User: The target is a DUF2249 domain-containing protein from Alphaproteobacteria.

Target sequence: MSQEPSPKDSSSGLLSSDPLISLLERAHVTKSSLIRVTGSSGLSAMLWLCRHGYEQVGYLRPGAGPHEQPDALIVAHTCDEATLQNLLLTGPHVREGGALVFQSPLPRVLAFRADPIHRLLKSFGYAVEECHHGQRRELHVARRLYQAPLKQAA

Starting minibinder: SGLTDAEIEIIYDLFARYSLAQLKELHRTGKLTPAQRVAFEKFLEEWRSDPELVIGWYRQMMQD

Predicted starting complex, target first:
Amino acid sequence: MSQEPSPKDSSSGLLSSDPLISLLERAHVTKSSLIRVTGSSGLSAMLWLCRHGYEQVGYLRPGAGPHEQPDALIVAHTCDEATLQNLLLTGPHVREGGALVFQSPLPRVLAFRADPIHRLLKSFGYAVEECHHGQRRELHVARRLYQAPLKQAA
Amino acid sequence: SGLTDAEIEIIYDLFARYSLAQLKELHRTGKLTPAQRVAFEKFLEEWRSDPELVIGWYRQMMQD
């Protein structure tokens, strides 16, 4: 493969202009955050993150035992409603307060109600913080909400 | 790419357990199994030799 382009832009770290790094910063995902990746493009996503200085990048294995929940999960494939539901049914994949980052297809038909993706996320305890409308897909950042503790019966 | 499906699964399992820094140390000290070593060396070679793998996912994420 050819040589990579000059790293001049990466050396100007006073202000990042990279839109994905900026998105992650807005989502409170720092270079030291624990990040897991999943999906069909997981290999390239892990390479990109490692290349850009993210220190704690790992892969999410379906059905893995209890492990430290990451600060963020990046889903490196497009999630339609069924794909997202299947992911969420396998358990929370981020800590409370953590971020889920993924793309979904644009809606095929105007809905009479809120976006089905947003409704599904809410039913699993997530709130959408950002939704970016591209030409073919939407990019979402969703926050796992803290569950209120039960204080009456203990 | 040069990674088989089985080797990709090994990479995913390694990154499910270790960071890149830890994997480099295990590799340096000879603590990876032969299959893990082959897969990890191919992973590092893919990083160096296929900028489209890295760039393609990024474009899909950010340009779509």

Model: All structures and binding outcomes here are computed, not measured.

User: Binder Phe15 rests against target Met46, Gly58 and Tyr59, with a backbone hydrogen bond to the last. Is Phe15Ile likely to reinforce the interaction?

Model: No, it is predicted to undermine it severely. No reliable bound arrangement emerges, perhaps because a short, branched side chain cannot cover the ring's surface.

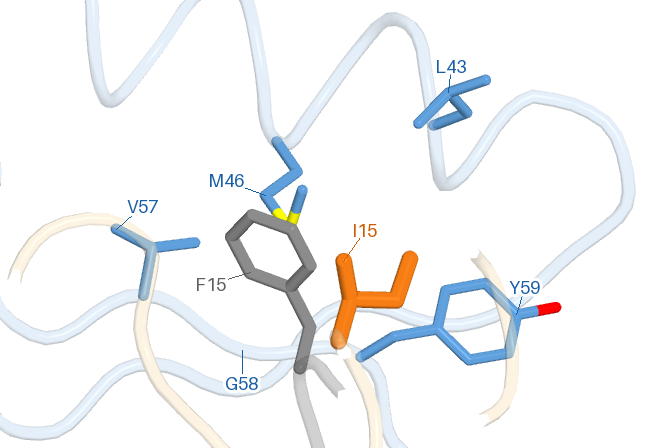
Phe15Ile, with the old side chain gray, the new one orange, and target residues including Met46, Gly58 and Tyr59 blue. In every panel, a dashed line is a polar contact in that particular model; the description keeps to bonds found in a majority of the models.

User: Binder Ala16 touches target Arg61. Is Ala16Ser a downgrade?

Model: No, the prediction is essentially a lateral move, so the parent sequence stays. Serine keeps that contact, probably because it is similarly small.

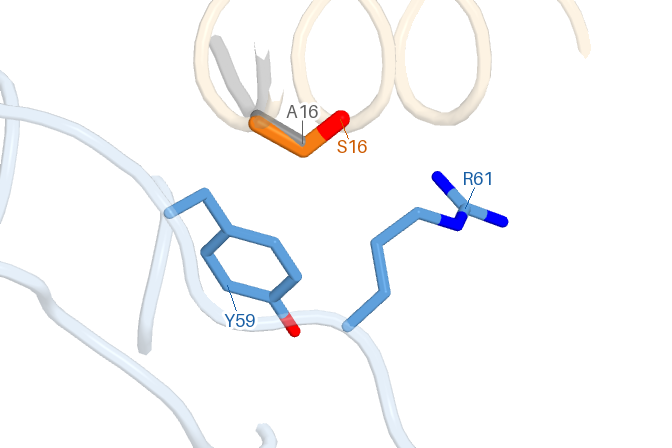
Ala16Ser beside target Tyr59 and Arg61.

User: Binder Ser19, in a loop, grazes target Glu55 and Val57. Does binding get worse or better with Ser19Phe?

Model: Much worse, by prediction. The mutant cannot be placed with confidence, which suggests the ring lacks room.

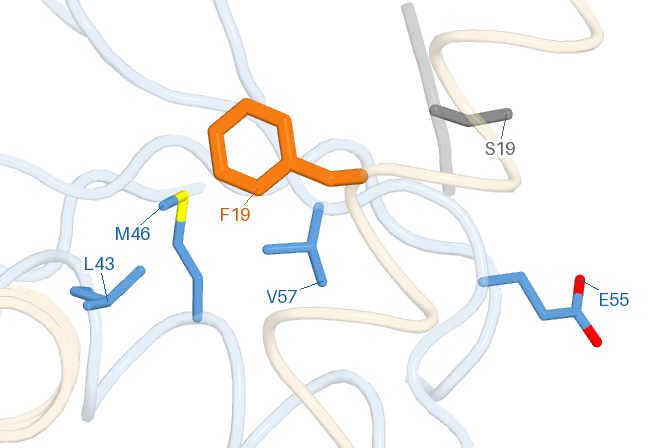
Ser19Phe laid onto the earlier pose, near target Glu55 and Val57.

User: Explain what Ala16Leu does to binding, given that alanine's contact with target Arg61.

Model: It impairs predicted binding. Leucine loses that contact and only brushes target Arg36, so its bulk may displace the binder where serine does not.

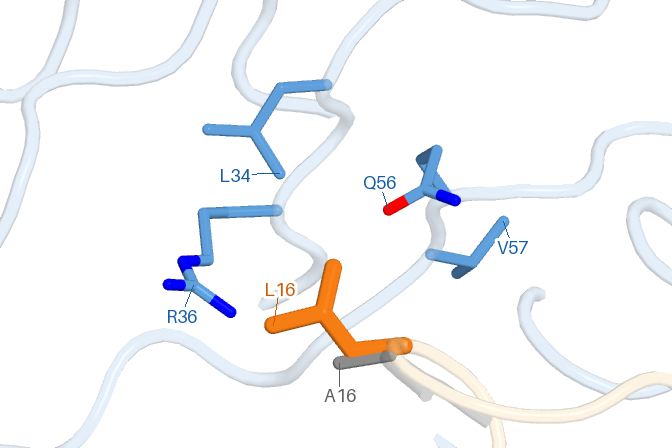
Ala16Leu near target Arg36 and Gln56, with the old binder laid onto the new pose.

User: Binder Leu20, in helix 2, leans on target Cys50. Does Leu20Tyr favour binding or disfavour it?

Model: It strongly favours predicted binding, and this mutant becomes the parent sequence. Tyrosine keeps target Cys50, reaches Glu55 and forms a backbone hydrogen bond with Val57. Nearby, binder Ser19 gains a hydrogen bond to target Gln56. The longer ring seems to help seat this segment along the target's strand.

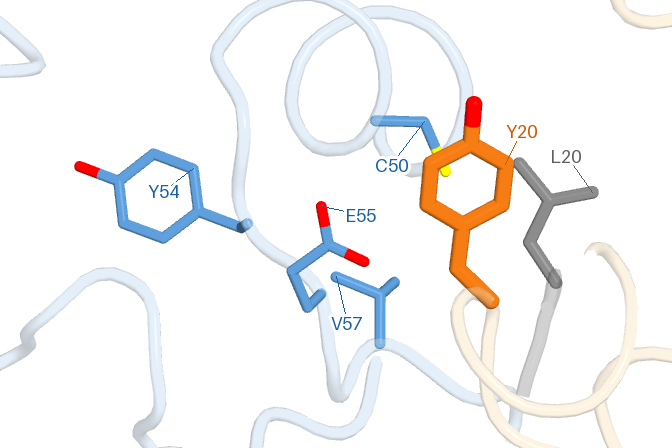
Leu20Tyr among target Cys50, Tyr54, Glu55 and Val57.

User: Binder Leu3, in the opening loop, skims target Leu43. Is Leu3Ser likely to reinforce the interaction?

Model: No, it is expected to leave it as is, and is not kept. Serine makes no lasting contact, but there seems little to lose here.

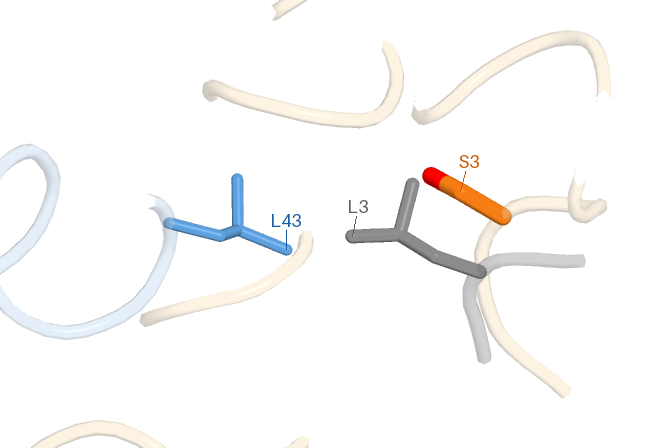
Leu3Ser with target Leu43.

User: Binder Phe43, in helix 3, sits against target Leu43, Met46, Leu47 and Cys50. Is Phe43Arg a downgrade from the parent sequence?

Model: Yes, a large predicted downgrade. Arginine merely grazes target Leu43, and its charge probably suits this hydrophobic patch poorly.

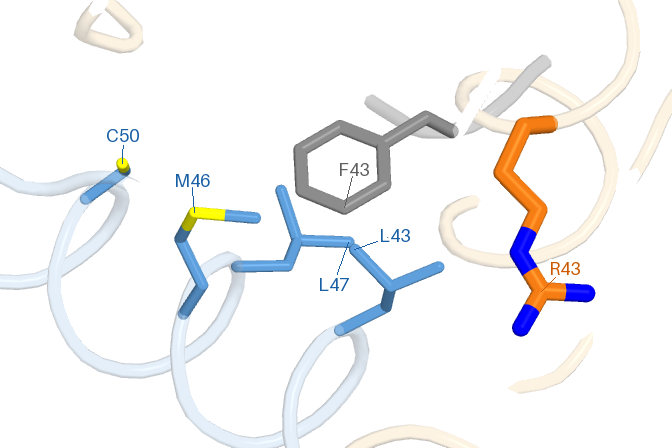
Phe43Arg facing target Leu43, Met46, Leu47 and Cys50.

User: Binder Lys24, in helix 2, forms a salt bridge with target Glu55. Is binding worse or better with Lys24Ile?

Model: Far worse, as modelled. Isoleucine finds no stable partner, suggesting that the charge pair matters.

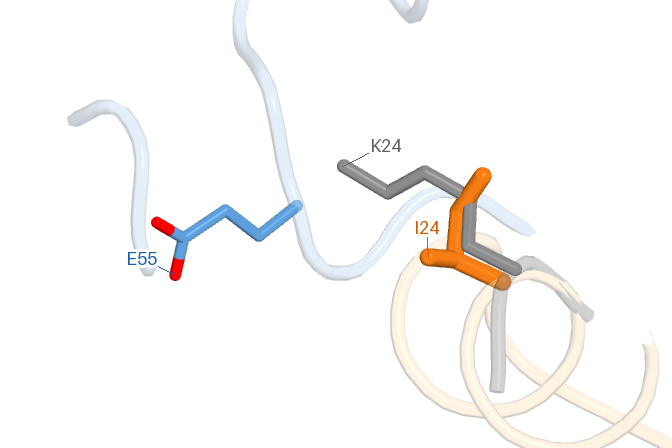
Lys24Ile with target Glu55.

User: Binder Ser19 now touches and hydrogen-bonds to target Gln56. Explain what Ser19Phe does in this setting.

Model: It greatly impairs computed binding, again leaving no trustworthy placement. Phenylalanine lacks the hydroxyl and probably crowds the loop.

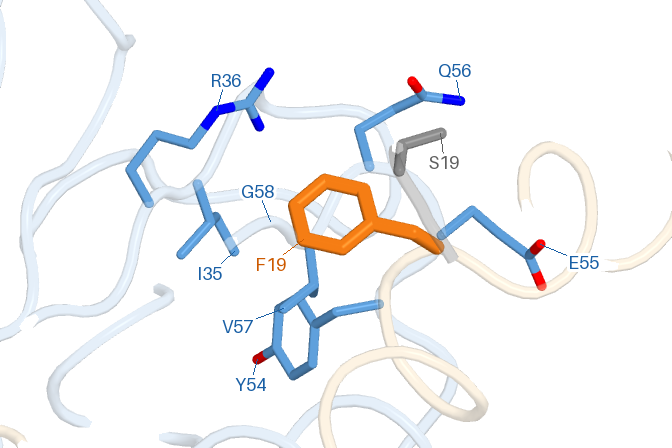
Ser19Phe laid onto the earlier pose, near target Glu55, Gln56 and Val57.

User: Binder Ile8 contacts target Leu43, binder Phe15 covers target Met46, Cys50, Gly58 and Tyr59, and binder Asp64 brushes target Gln135. Does Ile8Tyr/Phe15Met/Asp64Ala favour binding or disfavour it?

Model: It is predicted to disfavour it. Tyrosine retains target Leu43, and alanine gains backbone bonds to target Gly134 and Gln135. Methionine keeps the backbone bond but stops packing against target Cys50 and Tyr59. Losing the ring may be the cost, though the swaps are not separated.

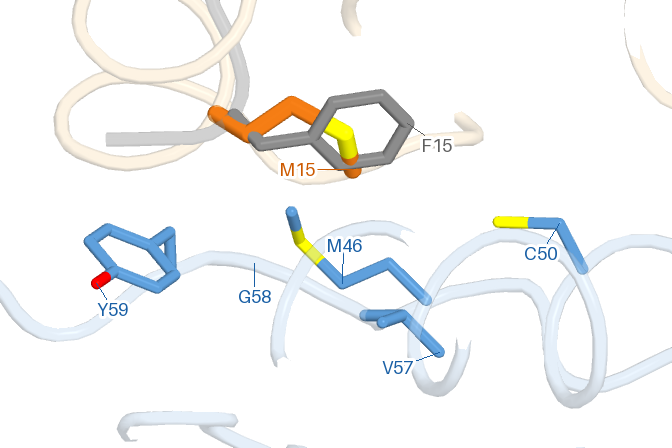
Phe15Met among target Met46, Cys50, Gly58 and Tyr59.

User: Binder Glu46 touches target Leu47, binder Trp47 meets target Arg51, and binder Met62 lies on target Pro19 and Leu20. Is Glu46Ala/Trp47Lys/Met62Leu likely to reinforce the interaction?

Model: Yes, reinforcement is predicted, and all three swaps enter the parent sequence. Binder Ala46, Lys47 and Asp50 gain backbone hydrogen bonds to target Arg51. The new leucine keeps target Pro19 and trades Leu20 for Leu23, His132 and Leu139. Either region could account for the gain.

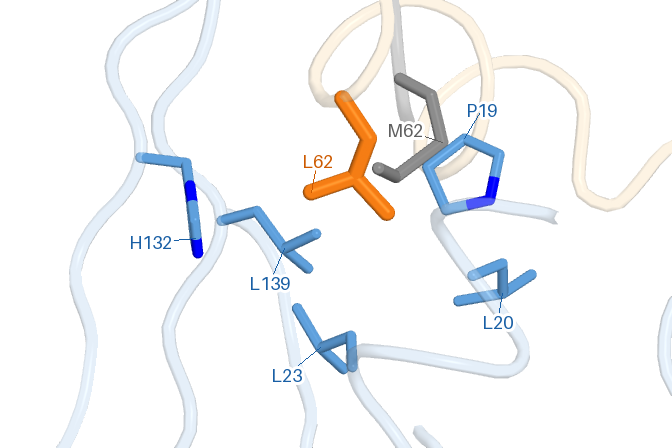
Met62Leu among target Pro19, Leu23, His132 and Leu139.

User: Binder Ser19 bonds to target Gln56, binder Ala46 engages target Leu47 and Arg51, and binder Trp57 contacts target Ala76 and Gln103. Is Ser19Thr/Ala46Gln/Trp57Phe a downgrade?

Model: No, it is modelled as a lateral move and is not carried forward. Threonine preserves the hydrogen bond, plausibly through its hydroxyl. Glutamine loses the bond to target Arg51, and phenylalanine only skims target Val75. Binder Glu9 regains a backbone bond to target Arg61, which may partly compensate.

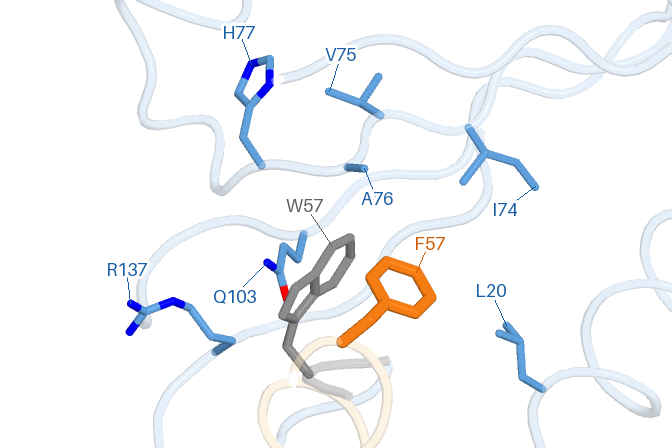
Trp57Phe near target Val75, Ala76 and Gln103.

User: Binder Arg28 has no regular partner, binder Val54 grazes target Ser44 and Trp48, and binder Arg59 pairs with target Asp18. Is binding worse or better with Arg28Asn/Val54Tyr/Arg59Asn?

Model: Most likely neither, by prediction, so the parent sequence stands. The new residues make glancing contacts at most. The lost salt bridge to target Asp18 may contribute little.

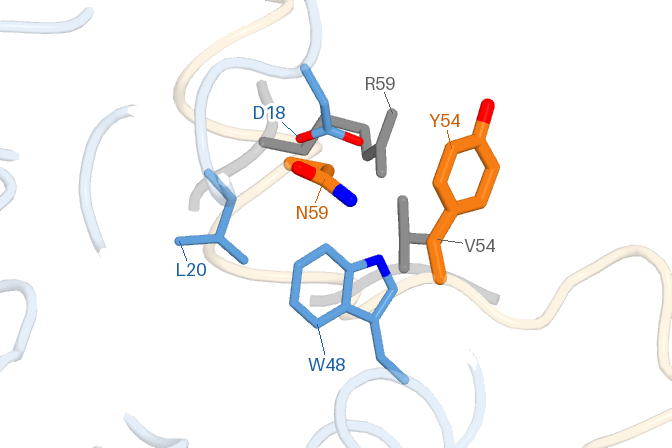
Val54Tyr and Arg59Asn near target Asp18, Leu20 and Trp48.

User: Explain what Lys24Arg does, given the lysine's salt bridge to target Glu55.

Model: It leaves predicted binding about unchanged, and lysine stays. Arginine maintains the bridge, so positive charge appears to be what isoleucine lacks.

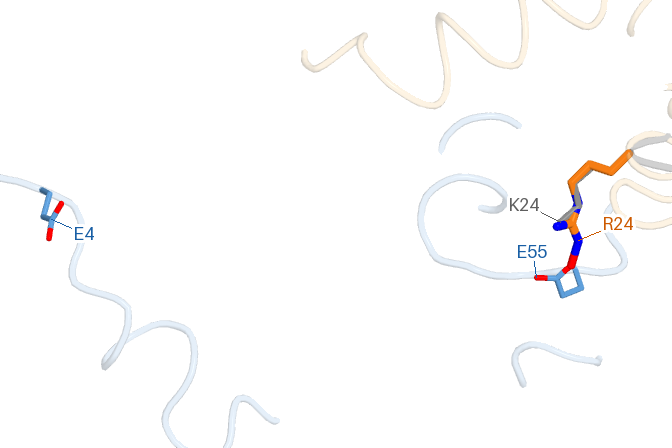
Lys24Arg with target Glu4 and Glu55.

User: Binder Ile55, in helix 4, nestles against target Leu20, Ala45 and Trp48. Does Ile55Asn favour binding or disfavour it?

Model: It favours computed binding and joins the parent sequence. Asparagine only brushes target Ser44 and Trp48, and the backbone bonds to target Arg51 disappear. However, binder Leu53 gains a backbone bond to target Ser44, and binder Val54 settles on target Leu47 and Trp48. Removing the isoleucine may let the helix seat more comfortably.

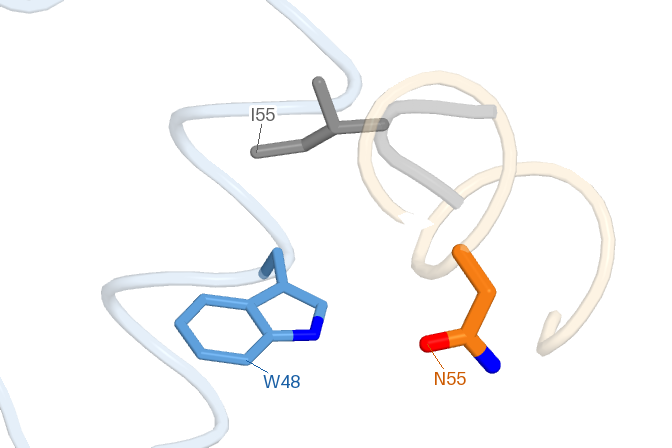
Ile55Asn near target Trp48, with the old binder laid onto the new pose.

User: Binder Glu9 pairs with target Arg61, binder Leu53 engages target Ser44 and Leu47, and binder Met61 lies against target Leu20, Gln103 and Leu139. Is Glu9Gln/Leu53Val/Met61Asn likely to reinforce the interaction?

Model: No, it is predicted to undermine it. Glutamine and valine hold no steady contacts, asparagine touches target Arg137 instead, and helix 4 loses its backbone bonds to target Ser44. Lost charge pairing, packing and hydrogen bonding could all contribute.

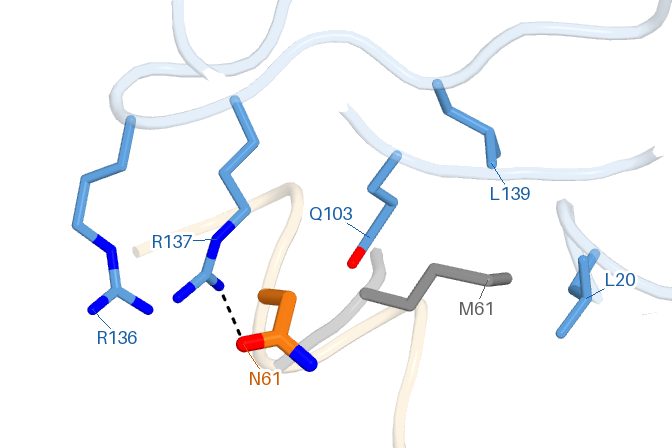
Met61Asn among target Leu20, Gln103, Arg137 and Leu139.

User: Which design ranks best overall?

Model: The Leu20Tyr/Glu46Ala/Trp47Lys/Ile55Asn/Met62Leu mutant, which has a confidently modelled interface and is predicted to bind far better than the start.

Its sequence: SGLTDAEIEIIYDLFARYSYAQLKELHRTGKLTPAQRVAFEKFLEAKRSDPELVNGWYRQMLQD

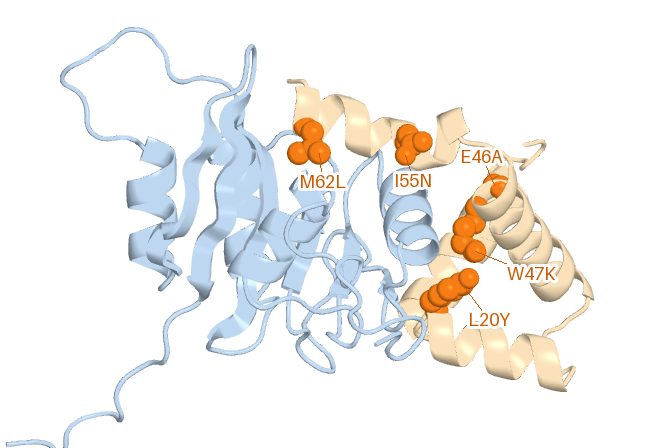
The final complex, with the target pale blue, the binder pale orange and side chains that differ from the start as orange spheres.

User: What does this target want from a binder?

Model: The predictions favour aromatic rings at binder positions 15, 20 and 43, covering the surface around target Met46 and Cys50, with backbone bonds to target Val57 and Tyr59. They also favour a positive charge at binder position 24 opposite target Glu55, a small residue at binder position 16, and a small hydroxyl-bearing one at 19.

In binder helix 4, asparagine is preferred to isoleucine at 55. The best model has that helix's backbone bonded to target Ser44, and binder Trp57, Tyr58 and Met61 gathered around target Leu20, although their individual worth is not isolated.

On the binder, the predictions argue against bulk at 16 or 19, losing the ring at 15, arginine at 43, a hydrophobic residue at 24, and giving up the contacts of Glu9, Leu53 and Met61 together.